# Substitutions in a nanobody directed at MSS4

The target is the guanine nucleotide exchange factor MSS4: MEEAAAAAAAAAAGEEEEEEAAAAGRERELVSADGRNRKAVLCQRCGSRVLLPGAALFSQRQLFLPSMRKKPALVDGSDPDGDLLQDHWLVDDMFSFENVGFTKDVGNIKFLVCADCEIGPIGWHCLDDKKSFYVALERVSHE

The starting binder is a nanobody (VHH): QVQLVESGGGLVQPGRSLRLSCAASGYTFEPPYMAWYRQAPGKQRELVASINFDGIARYADSVKGRFTISRDNGKNTVYLQMNSLKPEDTAVYYCNVPRPHYWGQGTQVTVSS

Predicted complex (target, then binder):
Amino acid sequence: MEEAAAAAAAAAAGEEEEEEAAAAGRERELVSADGRNRKAVLCQRCGSRVLLPGAALFSQRQLFLPSMRKKPALVDGSDPDGDLLQDHWLVDDMFSFENVGFTKDVGNIKFLVCADCEIGPIGWHCLDDKKSFYVALERVSHE
Amino acid sequence: QVQLVESGGGLVQPGRSLRLSCAASGYTFEPPYMAWYRQAPGKQRELVASINFDGIARYADSVKGRFTISRDNGKNTVYLQMNSLKPEDTAVYYCNVPRPHYWGQGTQVTVSS
């Protein structure tokens, strides 16, 4: 019992350490020394390019994004399902986006979607902060 | 289906003004910006001005200080105020959203004595 519990605790600690090392490795692969995206940012569904390399700054901010779906039904903010996401590509120039669309306002928020295939939300924008557009790392792919 | 309809073109003398309008409809999701392009005879289509939904605008160097892009809050309409027109501004002016297939039919602007 005690030996089995200690082994389970050691295995759990090892698993957590591996996950932290893997996350640090992914950040090194994705984030440049100056904090920007090393790779192009792409739609996970259709592969269309959202951002060129270097166009965004890595930013950690806890933001709620509704669950991914085609043509998200976010017109009045009535969809309660989603994720609290921490890691984002911060874009300060809307003209840097190659292929995104924006939902109608949900309060003071617009969500970002892929304009080509309309899957989303992949990102978040507060209308009160005109220079801050966030694209969630977990909701896009990188090449 | 997205539709873009330009209006306001015409024939004017140098130094005069025109105001172009672009009415947009059929979006599922709002584009990040809308733009005006122009194409003179024998030339490639070129960007003139763009504006995002927050009202931030960009201009080609050849039109800075003479042209103003604006948008109507509450309508999907974008305007191009063209002042101090020159013969080199003669072109077909097109309204555009970033997707390749969302162009208007164009409106002719001719600046001539």
């Amino acid at each position: 019992m005690e030996e089995a519990a200690a082994a389970a605790a050691a295995a759990a600690a090892g698993e957590e350490e591996e996950e932290e090392a893997a996350a640090a490795g992914r950040e090194r692969e994705l984030v440049s020394a100056d904090g920007r995206n090393r790779k192009a940012v792409l739609c996970q569904r259709c592969g269309s390019r959202v951002l060129l390399p270097g166009a965004a700054l890595f930013s950690q901010r806890q933001l709620f994004l509704p669950s991914m779906r085609k043509k998200p039904a976010l017109v009045d903010g009535s969809d309660p399902d989603g994720d609290l996401l921490q890691d984002h590509w911060l874009v300060d120039d809307m003209f840097s986006f190659e292929n995104v669309g924006f939902t109608k306002d949900v309060g003071n928020i617009k969500f970002l979607v892929c304009a080509d295939c309309e899957i989303g939300p992949i990102g978040w924008h507060c209308l009160d902060d005109k220079k801050s557009f966030y694209v969630a790392l977990e909701r896009v792919s990188h090449e | 289906q997205v539709q873009l309809v330009e209006s306001g073109g015409g024939l004017v003398q140098p130094g005069r003004s025109l105001r172009l309008s672009c009415a947009a409809s059929g979006y599922t999701f709002e584009p990040p910006y809308m733009a005006w392009y122009r194409q003179a005879p024998g030339k490639q289509r070129e960007l003139v001005a763009s504006i995002n939904f927050d009202g931030i605008a960009r201009y080609a160097d050849s039109v800075k200080g003479r042209f103003t892009i604006s948008r109507d809050n509450g309508k999907n309409t974008v305007y191009l105020q063209m002042n101090s027109l020159k013969p080199e501004d003669t072109a077909v002016y097109y309204c555009n959203v970033p997707r390749p297939h969302y162009w208007g039919q164009g409106t002719q602007v001719t600046v001539s004595s």

The site on MSS4 combines helical Met94 and Phe95 with strand residues including Val100, Gly101, Phe102, Lys110 and Val113. Loops contribute Phe97, Glu98, Asn99, Ala115, Glu118 and Lys130, among others, so the surface mixes hydrophobic patches with charges of both signs.

Every binding outcome here derives from a computed assessment of a predicted structure, and nothing is measured. Each candidate is compared with the parent sequence, the best design up to that point. All substitutions are in the binder, and numbering is sequential along each chain.

## Threonine 28 to isoleucine, proline 32 to tyrosine, asparagine 52 to serine, arginine 58 to histidine

The predicted effect is strongly negative. In the parent sequence, Thr28 in CDR1 hydrogen-bonds to target Glu118, Pro32 rests against target Met94, Val100 and Phe102, and Arg58 in CDR2 pairs with target Asp93. Isoleucine lacks the hydroxyl and tyrosine may crowd the surface, but the candidate cannot be placed reliably, leaving the cause uncertain.

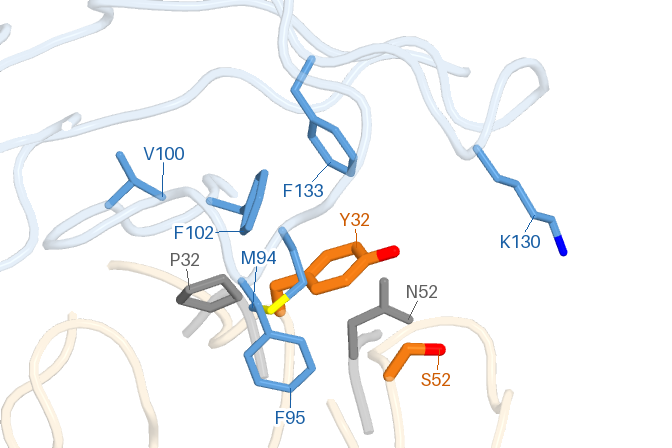
Proline 32 to tyrosine and asparagine 52 to serine, with old side chains gray, new ones orange, and target residues including Met94 and Phe102 blue. Each close-up shows one of several predicted models, with close polar atoms joined by dashes; the description keeps to bonds found in a majority of the models.

## Phenylalanine 29 to tyrosine, tyrosine 33 to alanine, asparagine 52 to threonine, phenylalanine 53 to aspartate

The calculation disfavors this candidate and yields no dependable complex. Binder Phe29 originally lies against target Gly101, Phe102 and Val113, while binder Tyr33 covers target Phe95 and binder Phe53 covers target Met94 and Phe102. Removing two rings and making the third more polar plausibly erodes this hydrophobic contact.

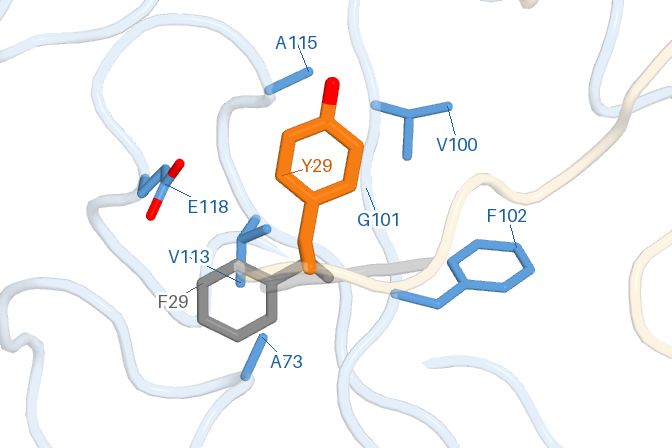
Phenylalanine 29 to tyrosine near target Gly101, Val113 and Glu118.

## Proline 32 to alanine, asparagine 52 to serine

The prediction is essentially unchanged, and the parent sequence stays. Binder Ala32 keeps target Val100 and Phe102 but loses Met94, while binder Ser52 keeps target Met94 and adds Phe95. Small side chains appear tolerable at both positions.

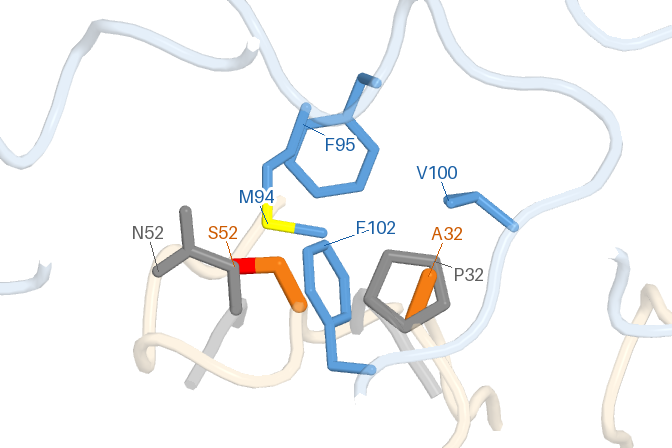
Proline 32 to alanine and asparagine 52 to serine near target Met94, Phe95 and Val100.

## Tyrosine 33 to isoleucine, phenylalanine 53 to leucine

This candidate comes out about level and is not retained. The binder shifts, but its Ile33 still meets target Phe95, and its Leu53 holds target Met94 and Phe102 while losing Lys110. Aliphatic side chains apparently can stand in for these rings.

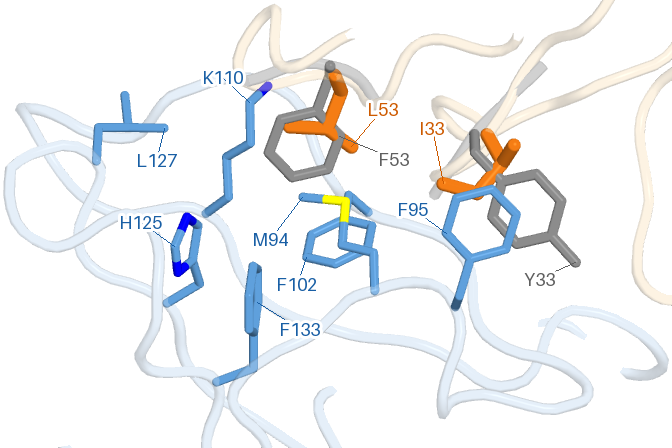
Tyrosine 33 to isoleucine and phenylalanine 53 to leucine near target Met94, Phe95 and Phe102.

## Tyrosine 33 to isoleucine, isoleucine 56 to aspartate, arginine 58 to lysine

Together these come out behind in the prediction. Binder Lys58 preserves the salt bridge to target Asp93, binder Ile33 stays on target Phe95, and position 56 only grazes that ring either way. Binder Phe29 loses target Lys71, Pro72 and Phe102, but it also does so in the preceding neutral candidate, so the contacts offer no clear explanation.

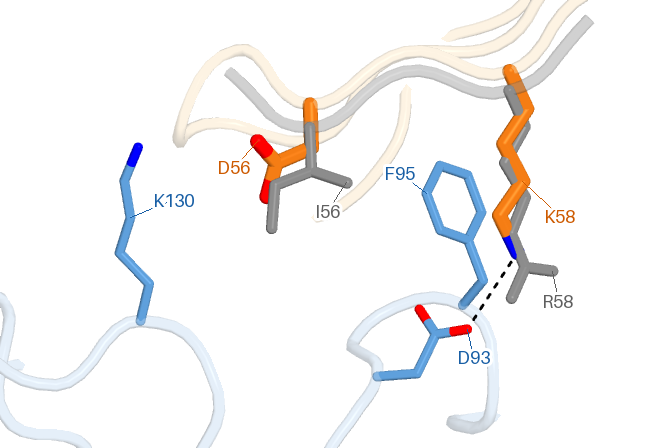
Isoleucine 56 to aspartate and arginine 58 to lysine near target Asp93 and Phe95.

## Asparagine 52 to serine, arginine 58 to lysine, arginine 99 to tyrosine

The predicted effect is positive, and all three substitutions enter the parent sequence. In CDR3, position 99 moves from target Asp116 to Ala115, a nonpolar partner suited to a ring. Binder Ser52 adds target Phe95, and binder Lys58 keeps its salt bridge. The binder's unchanged Tyr33 gains target Met94 and hydrogen bonds to the backbone of Phe95 and Phe97. A closer fit around the helix may explain the gain, though no substitution is isolated.

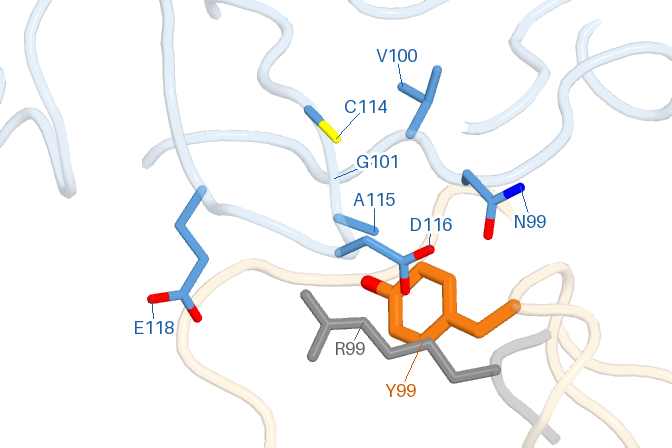
Arginine 99 to tyrosine near target Asn99, Ala115 and Asp116.

## Phenylalanine 29 to leucine, glutamate 30 to valine, tyrosine 33 to phenylalanine, tyrosine 99 to leucine

This set is strongly disfavored by the calculation. Binder Leu29 covers less surface than the ring it replaces, and Val30 keeps the backbone hydrogen bond to target Phe102 but forfeits the salt bridge to target Lys110. Without a hydroxyl, binder Phe33 loses its hydrogen bonds. Binder Leu99 settles against target Phe97, Glu98 and Asn99, apparently without compensating.

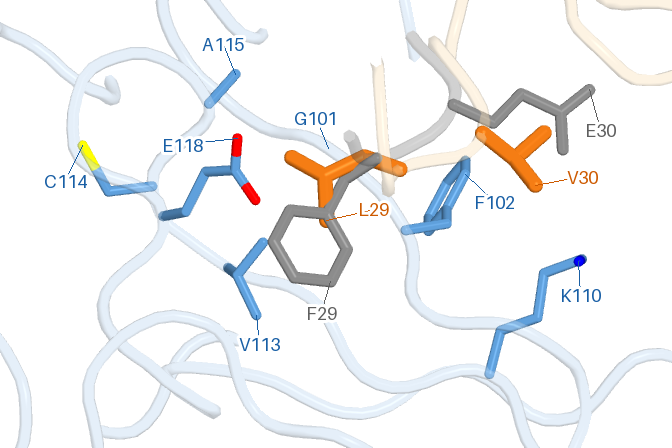
Phenylalanine 29 to leucine and glutamate 30 to valine near target Phe102, Lys110 and Val113.

## Glutamate 30 to isoleucine, phenylalanine 53 to tryptophan, isoleucine 56 to glutamine

The candidate falls far behind in the prediction. Binder position 30 again keeps its backbone bond but loses the pairing with target Lys110. Binder Trp53 trades target Phe133 for Leu127, and position 56 remains peripheral. The lost charge is a likely cause, although tryptophan's bulk may contribute.

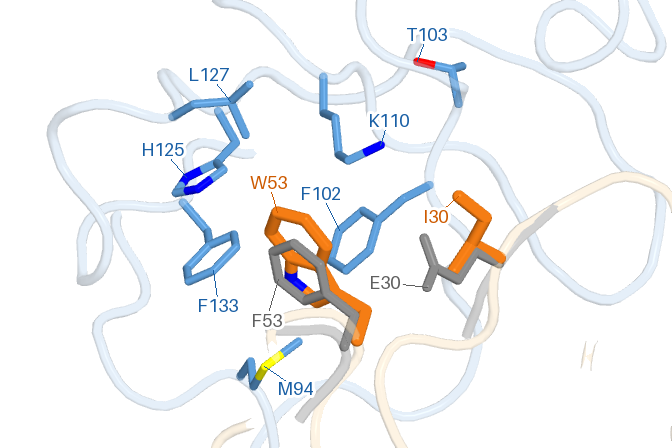
Glutamate 30 to isoleucine and phenylalanine 53 to tryptophan near target Phe102, Lys110 and Leu127.

## Tyrosine 33 to isoleucine, isoleucine 56 to aspartate

The calculation favors this pair, and both are carried forward. Binder Ile33 gives up the tyrosine's hydrogen bonds but stays against target Met94 and Phe95, while binder Asp56 hardly reaches the target. The pose shifts, bringing binder Phe29 to target Ala115 and binder Pro32 to target Gly101. The same pair was disfavored alongside Lys58 earlier, so its benefit seems to depend on binder Ser52, Tyr99 or both.

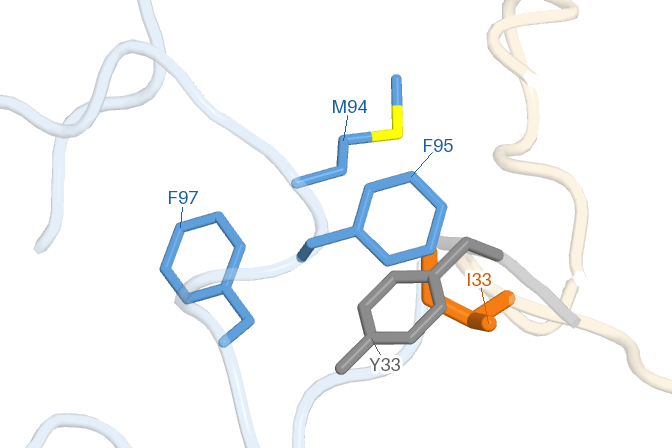
Tyrosine 33 to isoleucine near target Met94, Phe95 and Phe97.

## Serine 52 to asparagine, phenylalanine 53 to leucine, proline 100 to threonine, histidine 101 to asparagine

Here the predicted effect is negative. Binder Asn52 keeps serine's partners, but Leu53 loses target Lys110, and binder Thr100 gives up proline's contact with target Ala115. Binder position 101 has no consistent partner before or after. Reduced packing may account for the decline.

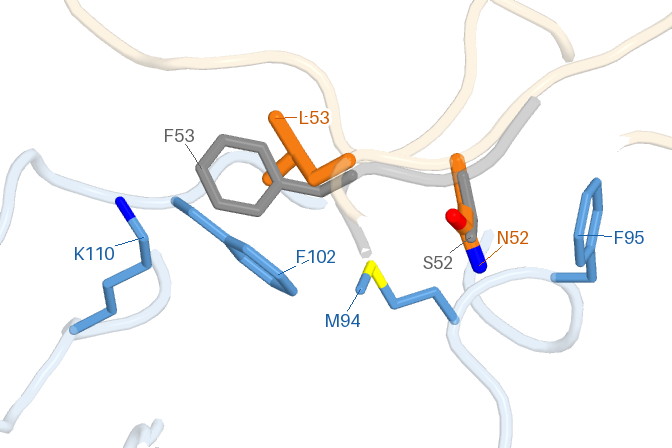
Serine 52 to asparagine and phenylalanine 53 to leucine near target Met94, Phe95 and Lys110.

## Glutamate 30 to aspartate, proline 32 to leucine, isoleucine 33 to leucine, tyrosine 99 to aspartate

The prediction puts this candidate far behind. The binder docks differently: its Leu33 stays on the helix, but positions 30 and 32 leave the strand around target Phe102, and its Asp99 takes over the salt bridge to target Lys110. A shorter acid at 30 or more bulk at 32 may disrupt the original arrangement.

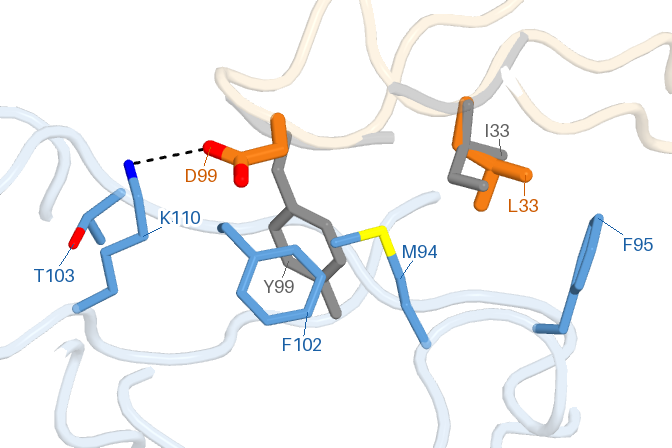
Tyrosine 99 to aspartate and isoleucine 33 to leucine near target Phe95 and Lys110, with the old binder superposed on the new pose.

## Serine 52 to asparagine, phenylalanine 53 to leucine, proline 100 to threonine

These substitutions are disfavored by the calculation. Binder Leu53 again loses target Lys110, and binder Thr100 only brushes target Ala115. Since binder His101 is retained, the decline does not require its replacement.

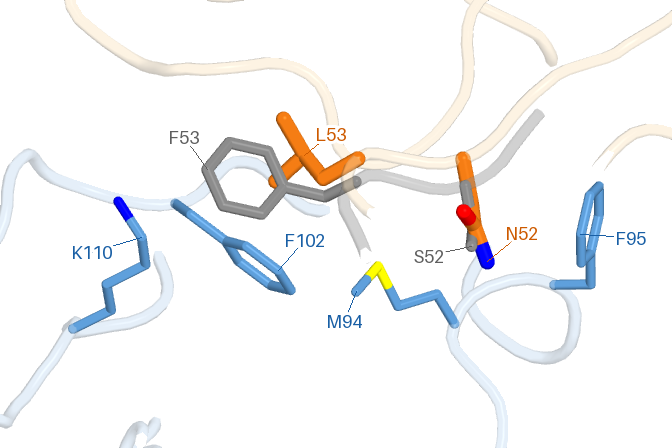
Serine 52 to asparagine and phenylalanine 53 to leucine beside target Met94, Phe102 and Lys110.

## Threonine 28 to aspartate, serine 50 to aspartate, isoleucine 51 to methionine

A large negative effect is predicted. Binder Asp28 loses threonine's packing against target Leu74 and Glu118, leaving only a backbone hydrogen bond to the latter. Binder Asp50 presses against target Phe95, while binder Met51 makes no lasting contact. Repulsion between acids and the cost of burying a charge against a hydrophobic ring are both plausible causes.

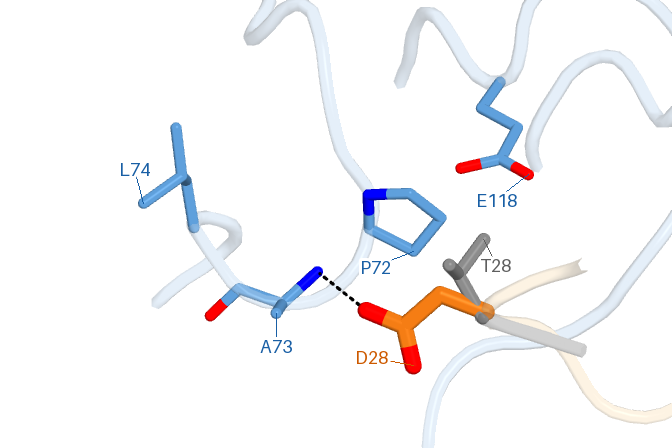
Threonine 28 to aspartate near target Leu74 and Glu118.

## Proline 32 to alanine, phenylalanine 53 to leucine, aspartate 54 to leucine, proline 100 to serine

This candidate comes out ahead in the prediction and becomes the parent sequence. Binder Ala32, which unlike proline has an amide hydrogen, forms a backbone hydrogen bond with target Val100. Binder Leu53 here retains target Lys110, and binder Leu54 spans target Met94 and Lys130, whereas binder Ser100 loses target Ala115. The new bond and broader nonpolar cover may outweigh that loss, but their contributions cannot be separated.

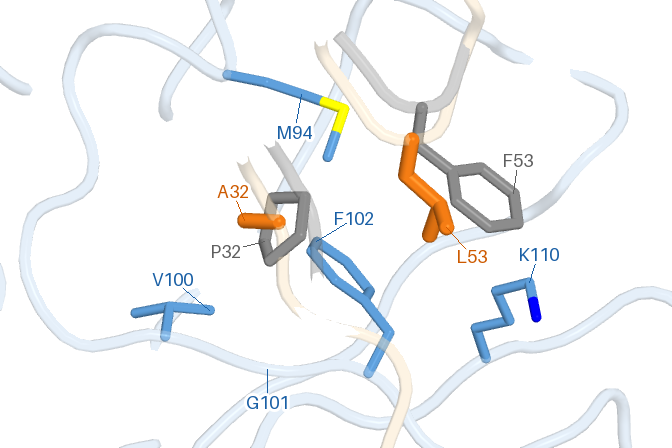
Proline 32 to alanine and phenylalanine 53 to leucine near target Val100, Phe102 and Lys110.

## Isoleucine 33 to leucine, tyrosine 99 to proline

The pair has a negative predicted effect. Binder Leu33 keeps target Phe95 but loses Met94, and binder Pro99 gives up tyrosine's contact with target Glu98, merely grazing target Asn99. Either loss of packing could be responsible.

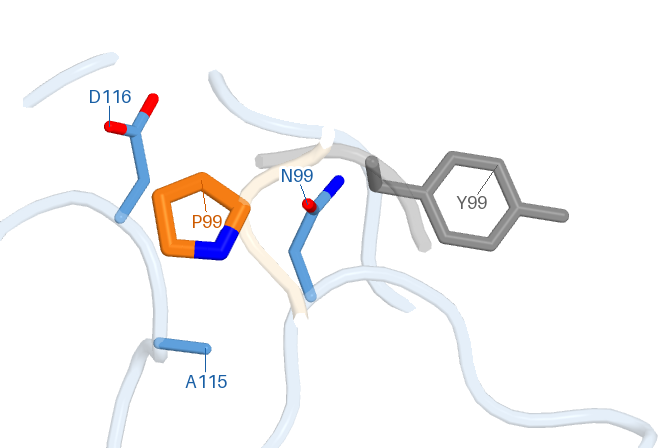
Tyrosine 99 to proline near target Asn99 and Ala115, with the old binder superposed on the new pose.

## The resulting design and the preferences of MSS4

The best design carries Ala32, Ile33, Ser52, Leu53, Leu54, Asp56, Lys58, Tyr99 and Ser100. It is predicted to be far ahead of the start, with a confidently modelled interface.

Its sequence is: QVQLVESGGGLVQPGRSLRLSCAASGYTFEPAIMAWYRQAPGKQRELVASISLLGDAKYADSVKGRFTISRDNGKNTVYLQMNSLKPEDTAVYYCNVPYSHYWGQGTQVTVSS

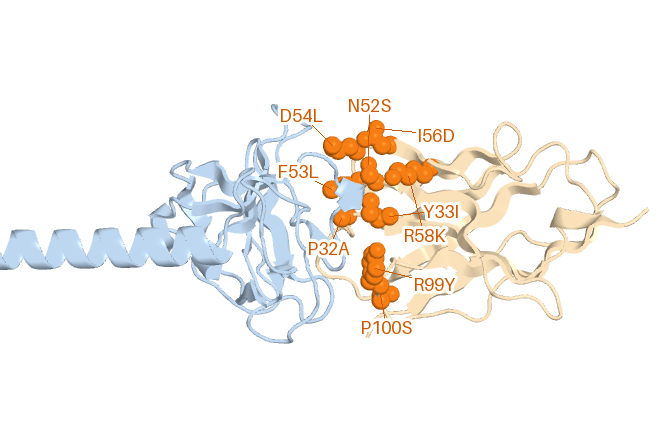
The final complex, with MSS4 pale blue, the binder pale orange and substituted side chains as orange spheres.

The predictions favor a CDR1 that follows the target's strand, with backbone hydrogen bonds from binder Glu30 to target Phe102 and from a small binder residue, Ala32, to target Val100. They also favor keeping the Thr28 hydroxyl for target Glu118, the Phe29 ring for target Gly101 and Val113, and the Glu30 charge for target Lys110.

Around target Met94 and Phe95, the favored binder combines hydrophobic side chains at 33, 53 and 54 with serine at 52 and a long side chain at 58. Its Tyr99 rests against target Glu98.

The predictions argue against replacing binder Glu30, enlarging position 32, or placing acids at 28 and 50. Because every candidate carries several substitutions, these preferences are inferences, and they can change with the surrounding sequence.